Nanobody design against a secreted zinc-dependent protease

The target is a secreted zinc-dependent protease from Flavobacteriaceae, possibly a single domain of it. Its site spans a strand and the loop that follows, a nearby strand and loop, and one face of a helix. The binder is a nanobody of 123 residues. All structures and outcomes here are model predictions, and experiments could show different effects.

Target sequence: MNKIILLLFLVVSISSLSQETNYIDNDTVLSWDMTRKLKWVDFKGVKDTTNYSRHGAVTNYSLYLFPKKIYPKDYEKINVIPLMYKNTSWSVDESVGLLLHEQLHFDIAELYARKIRKCFEELKKGGENNIYTYIKIANELDFQCTEYQKLYDSETRHGQIGLRQLAWQRKIARELNELMNYSYKAKLKDIQN

Starting nanobody: QVQLQESGGGLVQPGGSLRLSCAASGDTSGIYLVGWYRQAPGHQRELVAVKSDDGDTEYTESVKGRFTISRDNARKMVYLQMNSLKPEDTAVYYCNALGIYTSGGRHRKGVYWGQGTQVTVSS

Co-folded model of the target and the binder:
């Protein structure tokens, strides 16, 4: 190995270490971060052959509440991140427009994660120490997220109505910015048990 | 998909004992925390006892030494043995469980409550 090859390895290693990668990106899951957009390579799942022409892609995500097992003592540690599950997310059409539509599904998940984090901060400020109150609010907002996701798909006809897609993108960007103080940088240990 | 049903409540004199039972049905494999809560009229539902899947227990201070939570996994039962009952123990007692389940490839928290059983301690 000559000195040039060694320098290239050092530069790549230093660049990787100097990137403040505050998100999870591994073989199976991706957490949400503003600097890491979905890519079609993230969609590793088997397409649903029973619905060949109706859906171009599916982003399978959760509002992941951690620690995985939440005990009564953990009420101050409870937090939430959106996780995209690569092996159950799929596509049949890999256009840029469709990718932007799928990205907004994930952005909406982050919006609701920020709403949950806001509620958690309000509960802590009020002295709430019952873990079931935290889980109940998270589940209620998860349901609201599901309904908002349905509205997004309905109004955009699954991203086929370009002007409505753009209007939704602007709306979600504004709503995320209004909740910027409730951002969280996911760490791999957040999903480890 | 977990259903909880309490039994064993009733009227008892101060100093007496009751044993509450909670039968779980459905898929209980993901349950990692079981417990008992109580609610007196005009009060918030409060923790009485919890038992984790690793054996740790926690009790509210006013019941320590008098109440014992136990679990029979084979029979899918949770119990609350209540000794030295006092009038302030009068409440509706709720069995609850917390578990992890997978739906559509997602891990979720399942919170399950029973319908409650009345315990009344009076002379």
């Amino acid at each position: 190995m000559n000195k040039i090859i060694l320098l290239l390895f050092l530069v790549v290693s230093i660049s990787s270490l100097s990137q403040e990668t505050n998100y999870i990106d591994n073989d199976t899951v991706l957490s949400w971060d503003m600097t890491r957009k979905l890519k079609w390579v993230d969609f590793k799942g088997v397409k649903d052959t029973t619905n060949y022409s109706r859906h171009g892609a599916v982003t399978n995500y959760s509002l992941y509440l951690f620690p995985k097992k939440i005990y009564p003592k953990d009420y101050e540690k409870i937090n939430v991140i959106p996780l995209m599950y690569k092996n159950t997310s799929w596509s049949v059409d890999e256009s840029v427009g469709l990718l932007l539509h799928e990205q907004l599904h994930f952005d909406i998940a982050e919006l609701y994660a920020r709403k949950i984090r806001k509620c958690f901060e309000e509960l802590k400020k009020g002295g709430e120490n019952n873990i079931y109150t935290y889980i109940k609010i998270a589940n209620e907002l998860d349901f609201q997220c599901t309904e908002y996701q349905k509205l997004y798909d309905s109004e955009t006809r699954h991203g086929q109505i370009g002007l409505r897609q753009l209007a939704w993108q602007r709306k979600i960007a504004r709503e995320l910015n209004e909740l910027m103080n409730y951002s969280y940088k996911a760490k791999l240990k957040d999903i480890q048990n | 998909q977990v259903q909880l049903q309490e039994s064993g409540g009733g009227l008892v004199q101060p100093g007496g004992s009751l044993r509450l039972s909670c039968a779980a049905s459905g898929d209980t494999s993901g349950i990692y925390l079981v417990g008992w809560y109580r609610q007196a009229p005009g009060h918030q539902r409060e923790l009485v006892a919890v038992k984790s899947d690793d054996g740790d227990t926690e009790y509210t201070e006013s019941v320590k030494g008098r109440f014992t939570i136990s679990r029979d996994n084979a029979r899918k039962m949770v119990y609350l043995q209540m000794n030295s009952l006092k009038p302030e123990d009068t409440a509706v007692y709720y069995c609850n469980a917390l578990g992890i389940y997978t739906s559509g490839g997602r891990h979720r928290k399942g919170v399950y409550w029973g319908q409650g059983t009345q315990v009344t301690v009076s002379s």

Both chains are numbered sequentially, without an antibody numbering scheme. At the start, the nanobody's CDR1 and CDR2 meet the target loop from K69 to P72. CDR3 reaches from the strand at target N60 to the helix bearing target Y132 and I135, and the nanobody's framework residues Y37 and W113 also lie against that tyrosine. Every replacement is in the nanobody. Each trial is made from and compared with the template, the best design so far.

1. Q: What do G105H and R106L, neighbors in CDR3, do to the starting design? A: They are predicted to impair binding. R106 hydrogen-bonds to target N60 and the backbone of Y61, and lies along Y61 and S62. Leucine has no polar side-chain group and keeps only the contact with S62. H105 settles against target Y85 and T88, where glycine made little contact, but this apparently does not make up for the lost bonds or loop flexibility. The template stays.

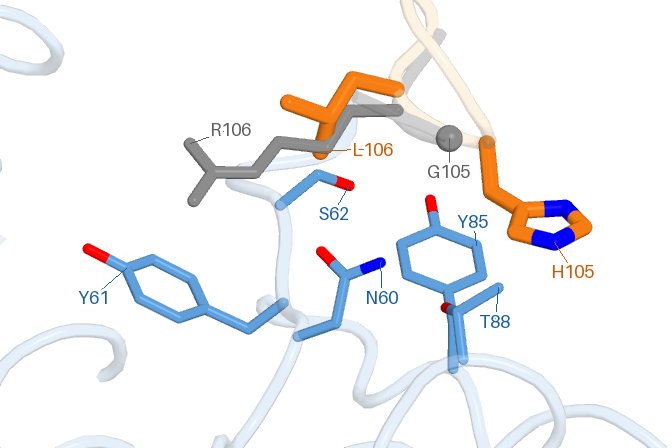
R106L and G105H are shown with target N60, Y61, S62, Y85 and T88, with old side chains in gray, new ones in orange and target residues in blue. Throughout, dashed lines are the polar contacts of just the one model drawn; the text follows the consensus of the predictions, so the two can differ.

2. Q: How does the design respond to L33K in CDR1 with E58M in CDR2? A: Predicted binding is greatly reduced, and the variant cannot be placed reliably on the target. In the template, L33 rests against target P72, while E58 only grazes it. A charged lysine may be poorly suited to that nonpolar ring, though without a dependable structure the two replacements are hard to judge. Neither is kept.

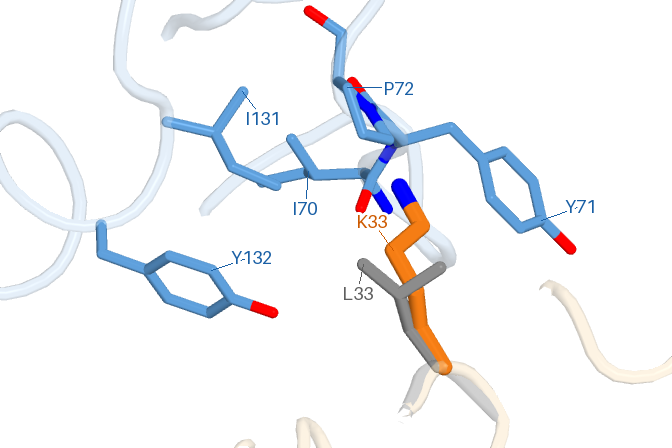
L33K is laid onto the earlier design's pose, near target I70, Y71, P72, I131 and Y132.

3. Q: What follows from L98P and G104R in CDR3? A: The pair is computed to be strongly unfavorable, with no trustworthy binding pose. L98 lies against target Y132 and I135 in the template, and G104 just brushes target N60. Proline restricts the backbone and lacks an amide hydrogen, while arginine puts bulk and charge where there was no side chain. Either could distort CDR3, and both are dropped.

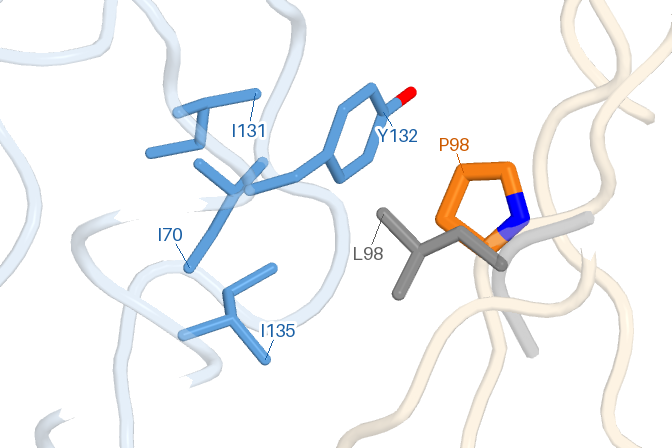
L98P is shown with target I70, I131, Y132 and I135.

4. Q: What is the effect of V50I in CDR2 and K109L in CDR3? A: Predicted binding is improved. I50 keeps valine's contact with target P72 using a slightly larger side chain. L109 gives up lysine's hydrogen bonds to the backbone of target L65 and K68 and rests on target I135 instead, while the nanobody's L98 loses touch with that residue. Nonpolar side chains plausibly suit both patches, although the gain cannot be assigned to one replacement. This variant becomes the template.

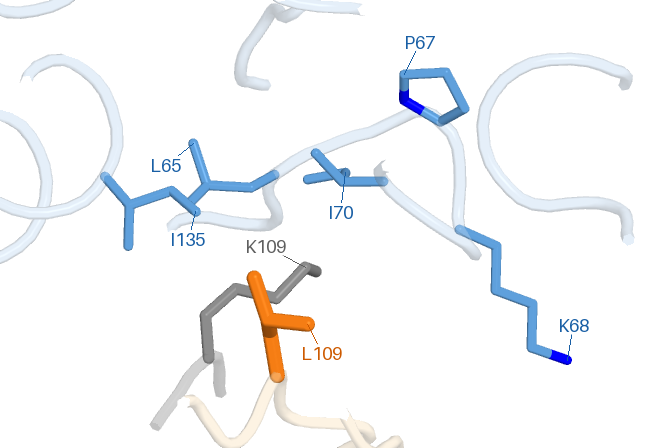
K109L is shown with target L65, P67, K68, I70 and I135.

5. Q: How do G105N and H107E in CDR3 fare? A: Together they are computed to be unfavorable. N105 only skims target N60, and E107 finds no lasting partner, whereas histidine lightly touched target Y64 and Y85. Between them, the nanobody's R106 loses its hydrogen bond to target N60. The new polar groups seem to disturb this stretch without forming bonds of their own, and the template is retained.

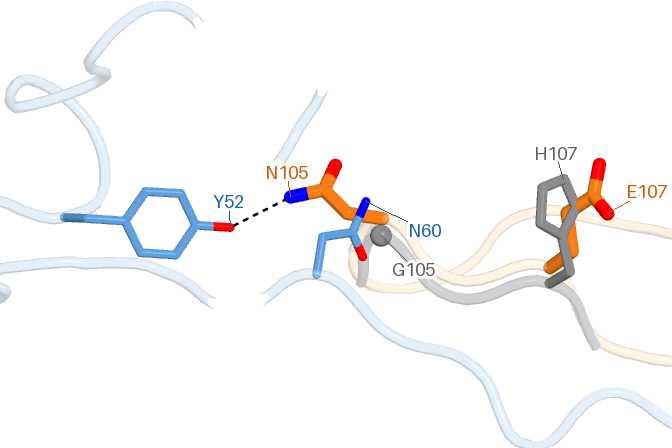
H107E and G105N are shown with target Y52 and N60, with the old binder laid onto the new pose.

6. Q: What happens with I50E in CDR2 and L98F in CDR3? A: They are predicted to impair binding severely. E50 all but loses isoleucine's contact with target P72, a residue that offers a carboxylate no partner. F98 touches target P72, I131 and I135 in place of leucine's contact with Y132. A poorly accommodated charge, crowding by the ring, or both could outweigh this extra contact. The variant is set aside.

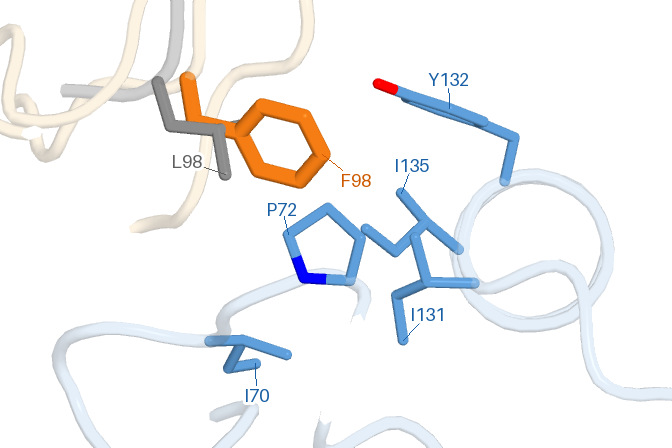
L98F is shown with target I70, P72, I131, Y132 and I135.

7. Q: What comes of L33M in CDR1 and S52T in CDR2? A: Predicted binding is reduced. M33 lies against target Y71 and P72 just as leucine does, T52 meets Y71 more fully than serine, and the nanobody's D53 gains a hydrogen bond to that tyrosine. These contacts do not explain the decline. The template stands.

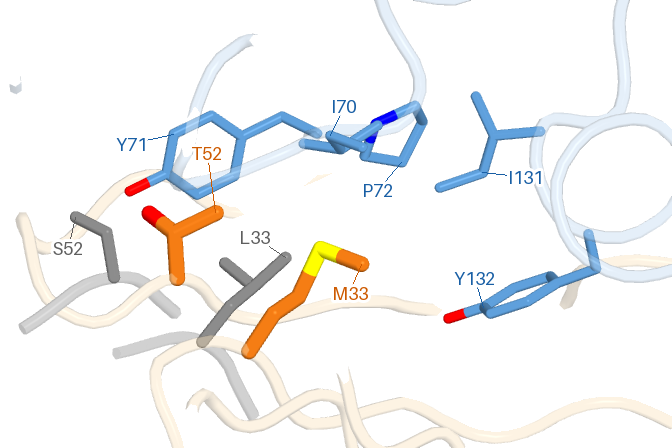
L33M and S52T are shown with target I70, Y71, P72, I131 and Y132.

8. Q: How do L33R in CDR1 and H107R in CDR3 affect the design? A: They are computed to be highly unfavorable, and the complex has no reliable pose. The template's L33 sits against target Y71 and P72, and its H107 makes only glancing contact with target Y64 and Y85. The result echoes trial 2, suggesting that position 33 tolerates positive charge poorly, though each trial includes a second replacement. Neither arginine is carried forward.

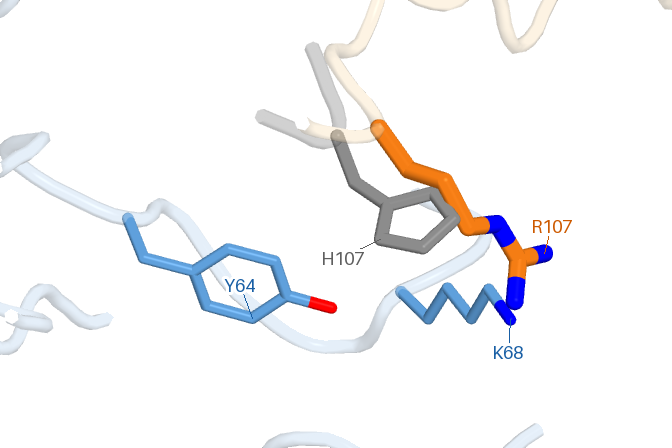
H107R is laid onto the earlier design's pose, near target Y64 and K68.

9. Q: What do I100A and G104A in CDR3 change? A: This pair is predicted to impair binding. Alanine at 100 scarcely reaches target K68, which isoleucine leans against. A104 preserves glycine's backbone hydrogen bond to target N60, but the nanobody's R106 loses close contact with target N60 and Y85. Despite some gains elsewhere, the shorter reach at 100 or a stiffer loop at 104 may be costly. The template is unchanged.

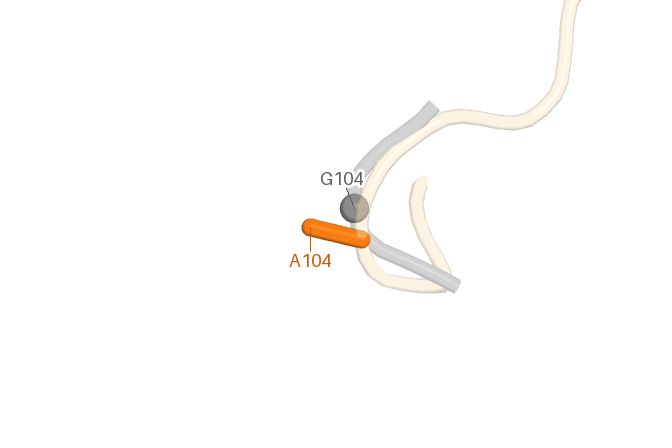
G104A is shown, with no target residue close enough to be drawn.

10. Q: What results from G105D and R106S in CDR3? A: Predicted binding is reduced. D105 touches target Y85 and hydrogen-bonds to T88, both of which glycine only brushes. S106 still meets Y85 but lacks arginine's hydrogen bonds to target N60 and the Y61 backbone, and the nanobody's G104 also loses its bond to N60. As in trial 1, new contacts at 105 do not appear to compensate for a weaker hold on this strand. Both replacements are discarded.

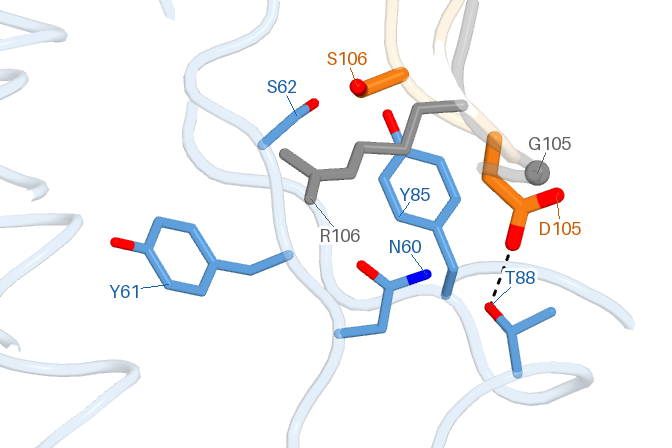
R106S and G105D are shown with target N60, Y61, S62, Y85 and T88.

11. Q: How does the template respond to S52K in CDR2 and L98A in CDR3? A: The combination is computed to be favorable. K52 lies against target Y71, which serine hardly reaches, although it brings a positive charge near target K73. A98 gives up leucine's contact with target Y132 and makes no stable new one. Lysine's long carbon chain may suit the aromatic ring, and alanine may relieve crowding, but the contacts only partly explain the gain. Both enter the template.

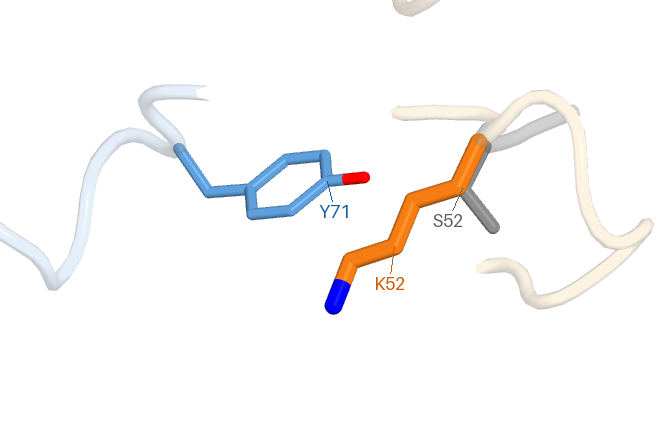
S52K is shown with target Y71.

12. Q: What is the outcome of I100R and H107D in CDR3? A: They are predicted to improve binding. Isoleucine at 100 touches target K68 and K69, whereas arginine lies along Y64 and K68 and hydrogen-bonds to the backbone of L65, P67 and K68. Its guanidinium group is well suited to backbone carbonyls. D107 keeps the contact with target Y64 and the backbone hydrogen bond to Y85 that histidine makes in the current template, and it adds close contact with Y85. The arginine's bonds are a plausible source of the gain, though they are not tested alone. This is the new template.

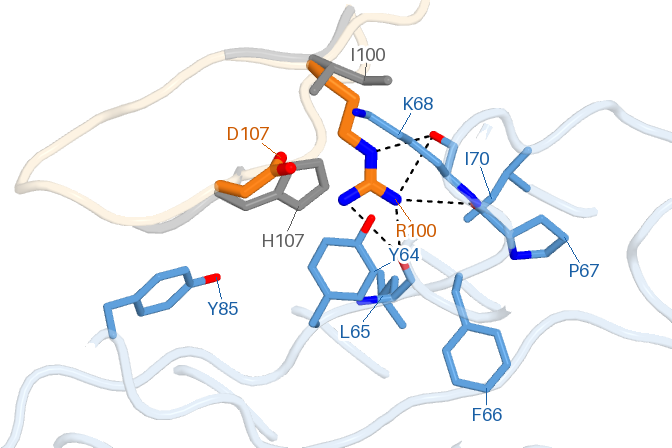
I100R and H107D are shown with target Y64, L65, F66, P67, K68, I70 and Y85.

13. Q: What do R100M and D107V do at the same CDR3 positions? A: Predicted binding is sharply reduced. Methionine is long but cannot reproduce arginine's hydrogen bonds to the target backbone, and it only grazes target K68. V107 loses aspartate's contacts with target Y64 and Y85. The nanobody's R106 gains a bond to the backbone of target Y61, apparently too little to offset these losses. The template keeps R100 and D107.

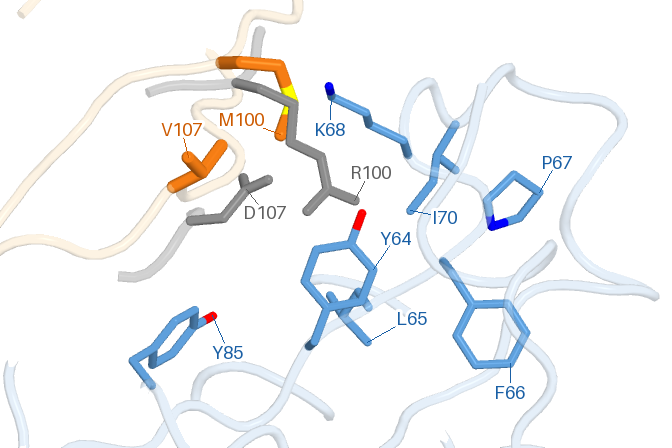
R100M and D107V are shown with target Y64, L65, F66, P67, K68, I70 and Y85.

14. Q: How do I50F and K52Y in CDR2 compare with the template? A: Predicted binding is essentially unchanged. F50 keeps the contact with target P72 and adds Y71. Y52 rests on target Y71 as lysine does, without the like charge near K73. The nanobody's L33 and L47 gain contact with target P72, but R100 loses its bond to the backbone of target P67. Gains and losses may cancel, so aromatic rings seem tolerated here. The template is not replaced.

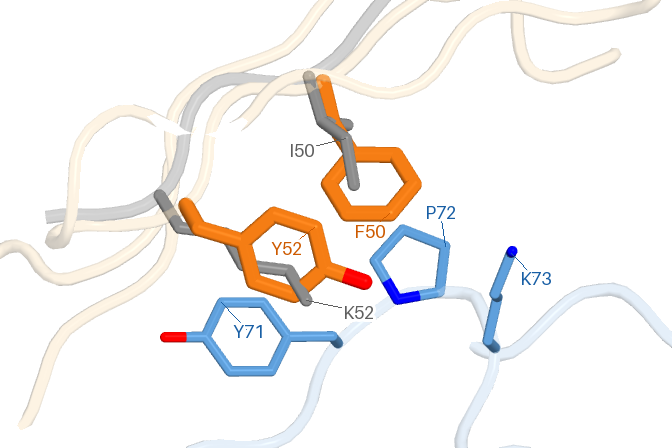
K52Y and I50F are shown with target Y71, P72 and K73.

15. Q: What is the effect of R100D and D107H in CDR3? A: The pair is computed to be unfavorable. D100 forms a salt bridge with target K68 but lacks arginine's backbone hydrogen bonds and its contact with target Y64. H107 still touches Y64 but loses aspartate's contacts with target Y85. An exposed salt bridge is probably worth less than the interactions given up. The template remains.

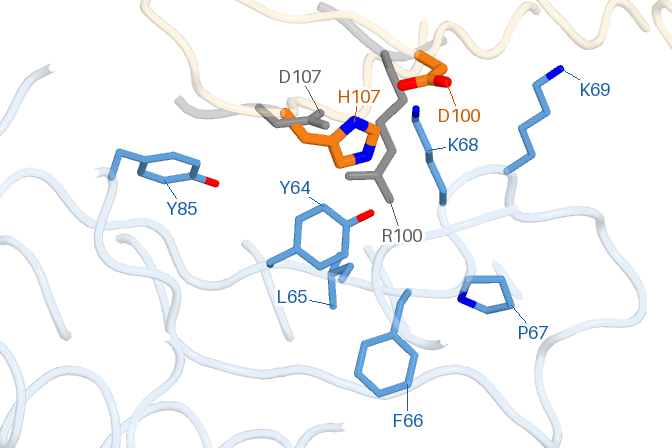
R100D and D107H are shown with target Y64, L65, F66, P67, K68, K69 and Y85.

16. Q: How do G105L and D107Q in CDR3 turn out? A: They are predicted to impair binding. The backbone hydrogen bond to target N60 moves from the nanobody's G104 to L105. Q107 still touches target Y85, but its backbone bonds to S62 instead, and the contact with Y64 is lost. The nanobody's R106 gains a bond to the target Y61 backbone while losing close contact with N60 and S62. The loop seems to shift into a poorer fit, and neither replacement is kept.

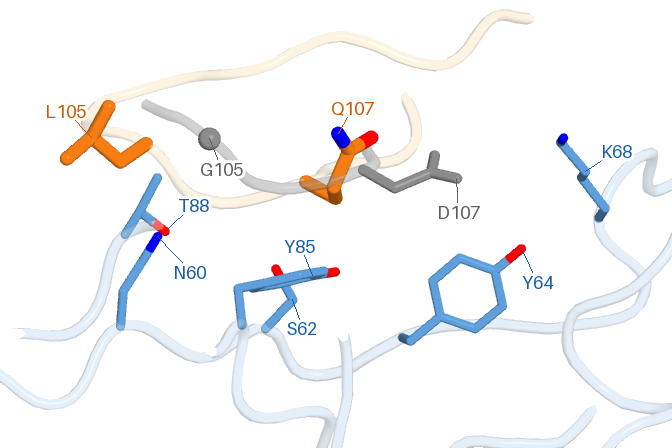
D107Q and G105L are shown with target N60, S62, Y64, K68, Y85 and T88.

The best design is the template from trial 12, carrying V50I, S52K, L98A, I100R, H107D and K109L. Its predicted binding is greatly improved over the start, and its interface is modelled with confidence.

Final nanobody: QVQLQESGGGLVQPGGSLRLSCAASGDTSGIYLVGWYRQAPGHQRELVAIKKDDGDTEYTESVKGRFTISRDNARKMVYLQMNSLKPEDTAVYYCNAAGRYTSGGRDRLGVYWGQGTQVTVSS

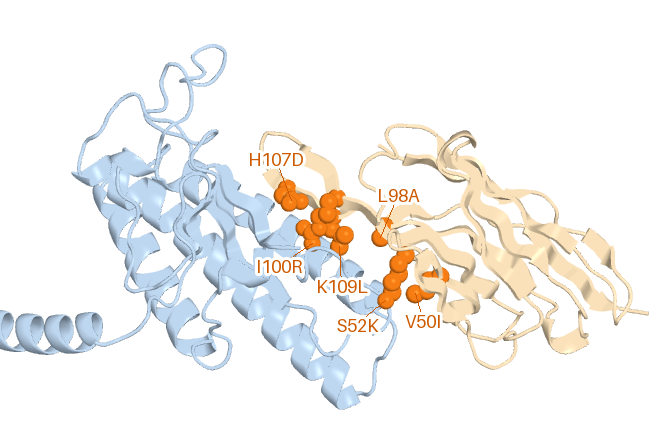
The whole final complex is shown with the target in pale blue, the binder in pale orange and the side chains that differ from the start as orange spheres.

What does this target want from a binder? Because the replacements come in pairs, preferences at single positions are inferences. Along the target's strands and the start of its loop, the predictions favor polar contacts from CDR3: arginine at 100 to bond to the backbone of target L65, P67 and K68, arginine at 106 to lie along N60 to S62, and aspartate at 107 against Y64 and Y85. They also favor glycine at 104 and 105, since every variant with a side chain there has reduced predicted binding.

Around target Y71 and P72, the predictions favor leucine at 33, isoleucine or phenylalanine at 50, and a long or aromatic side chain at 52. The nanobody's Y32 and D53, never varied, hold target K69 to Y71. At the helix, the favored design has a small alanine at 98 and leucine at 109 against target I135, while its unchanged Y37, N96, V111 and W113 surround target Y132. The predictions argue against positive charge at 33, negative charge at 50, proline or a bulky ring at 98, and trading the arginines at 100 and 106 for side chains that cannot match their reach and hydrogen bonding.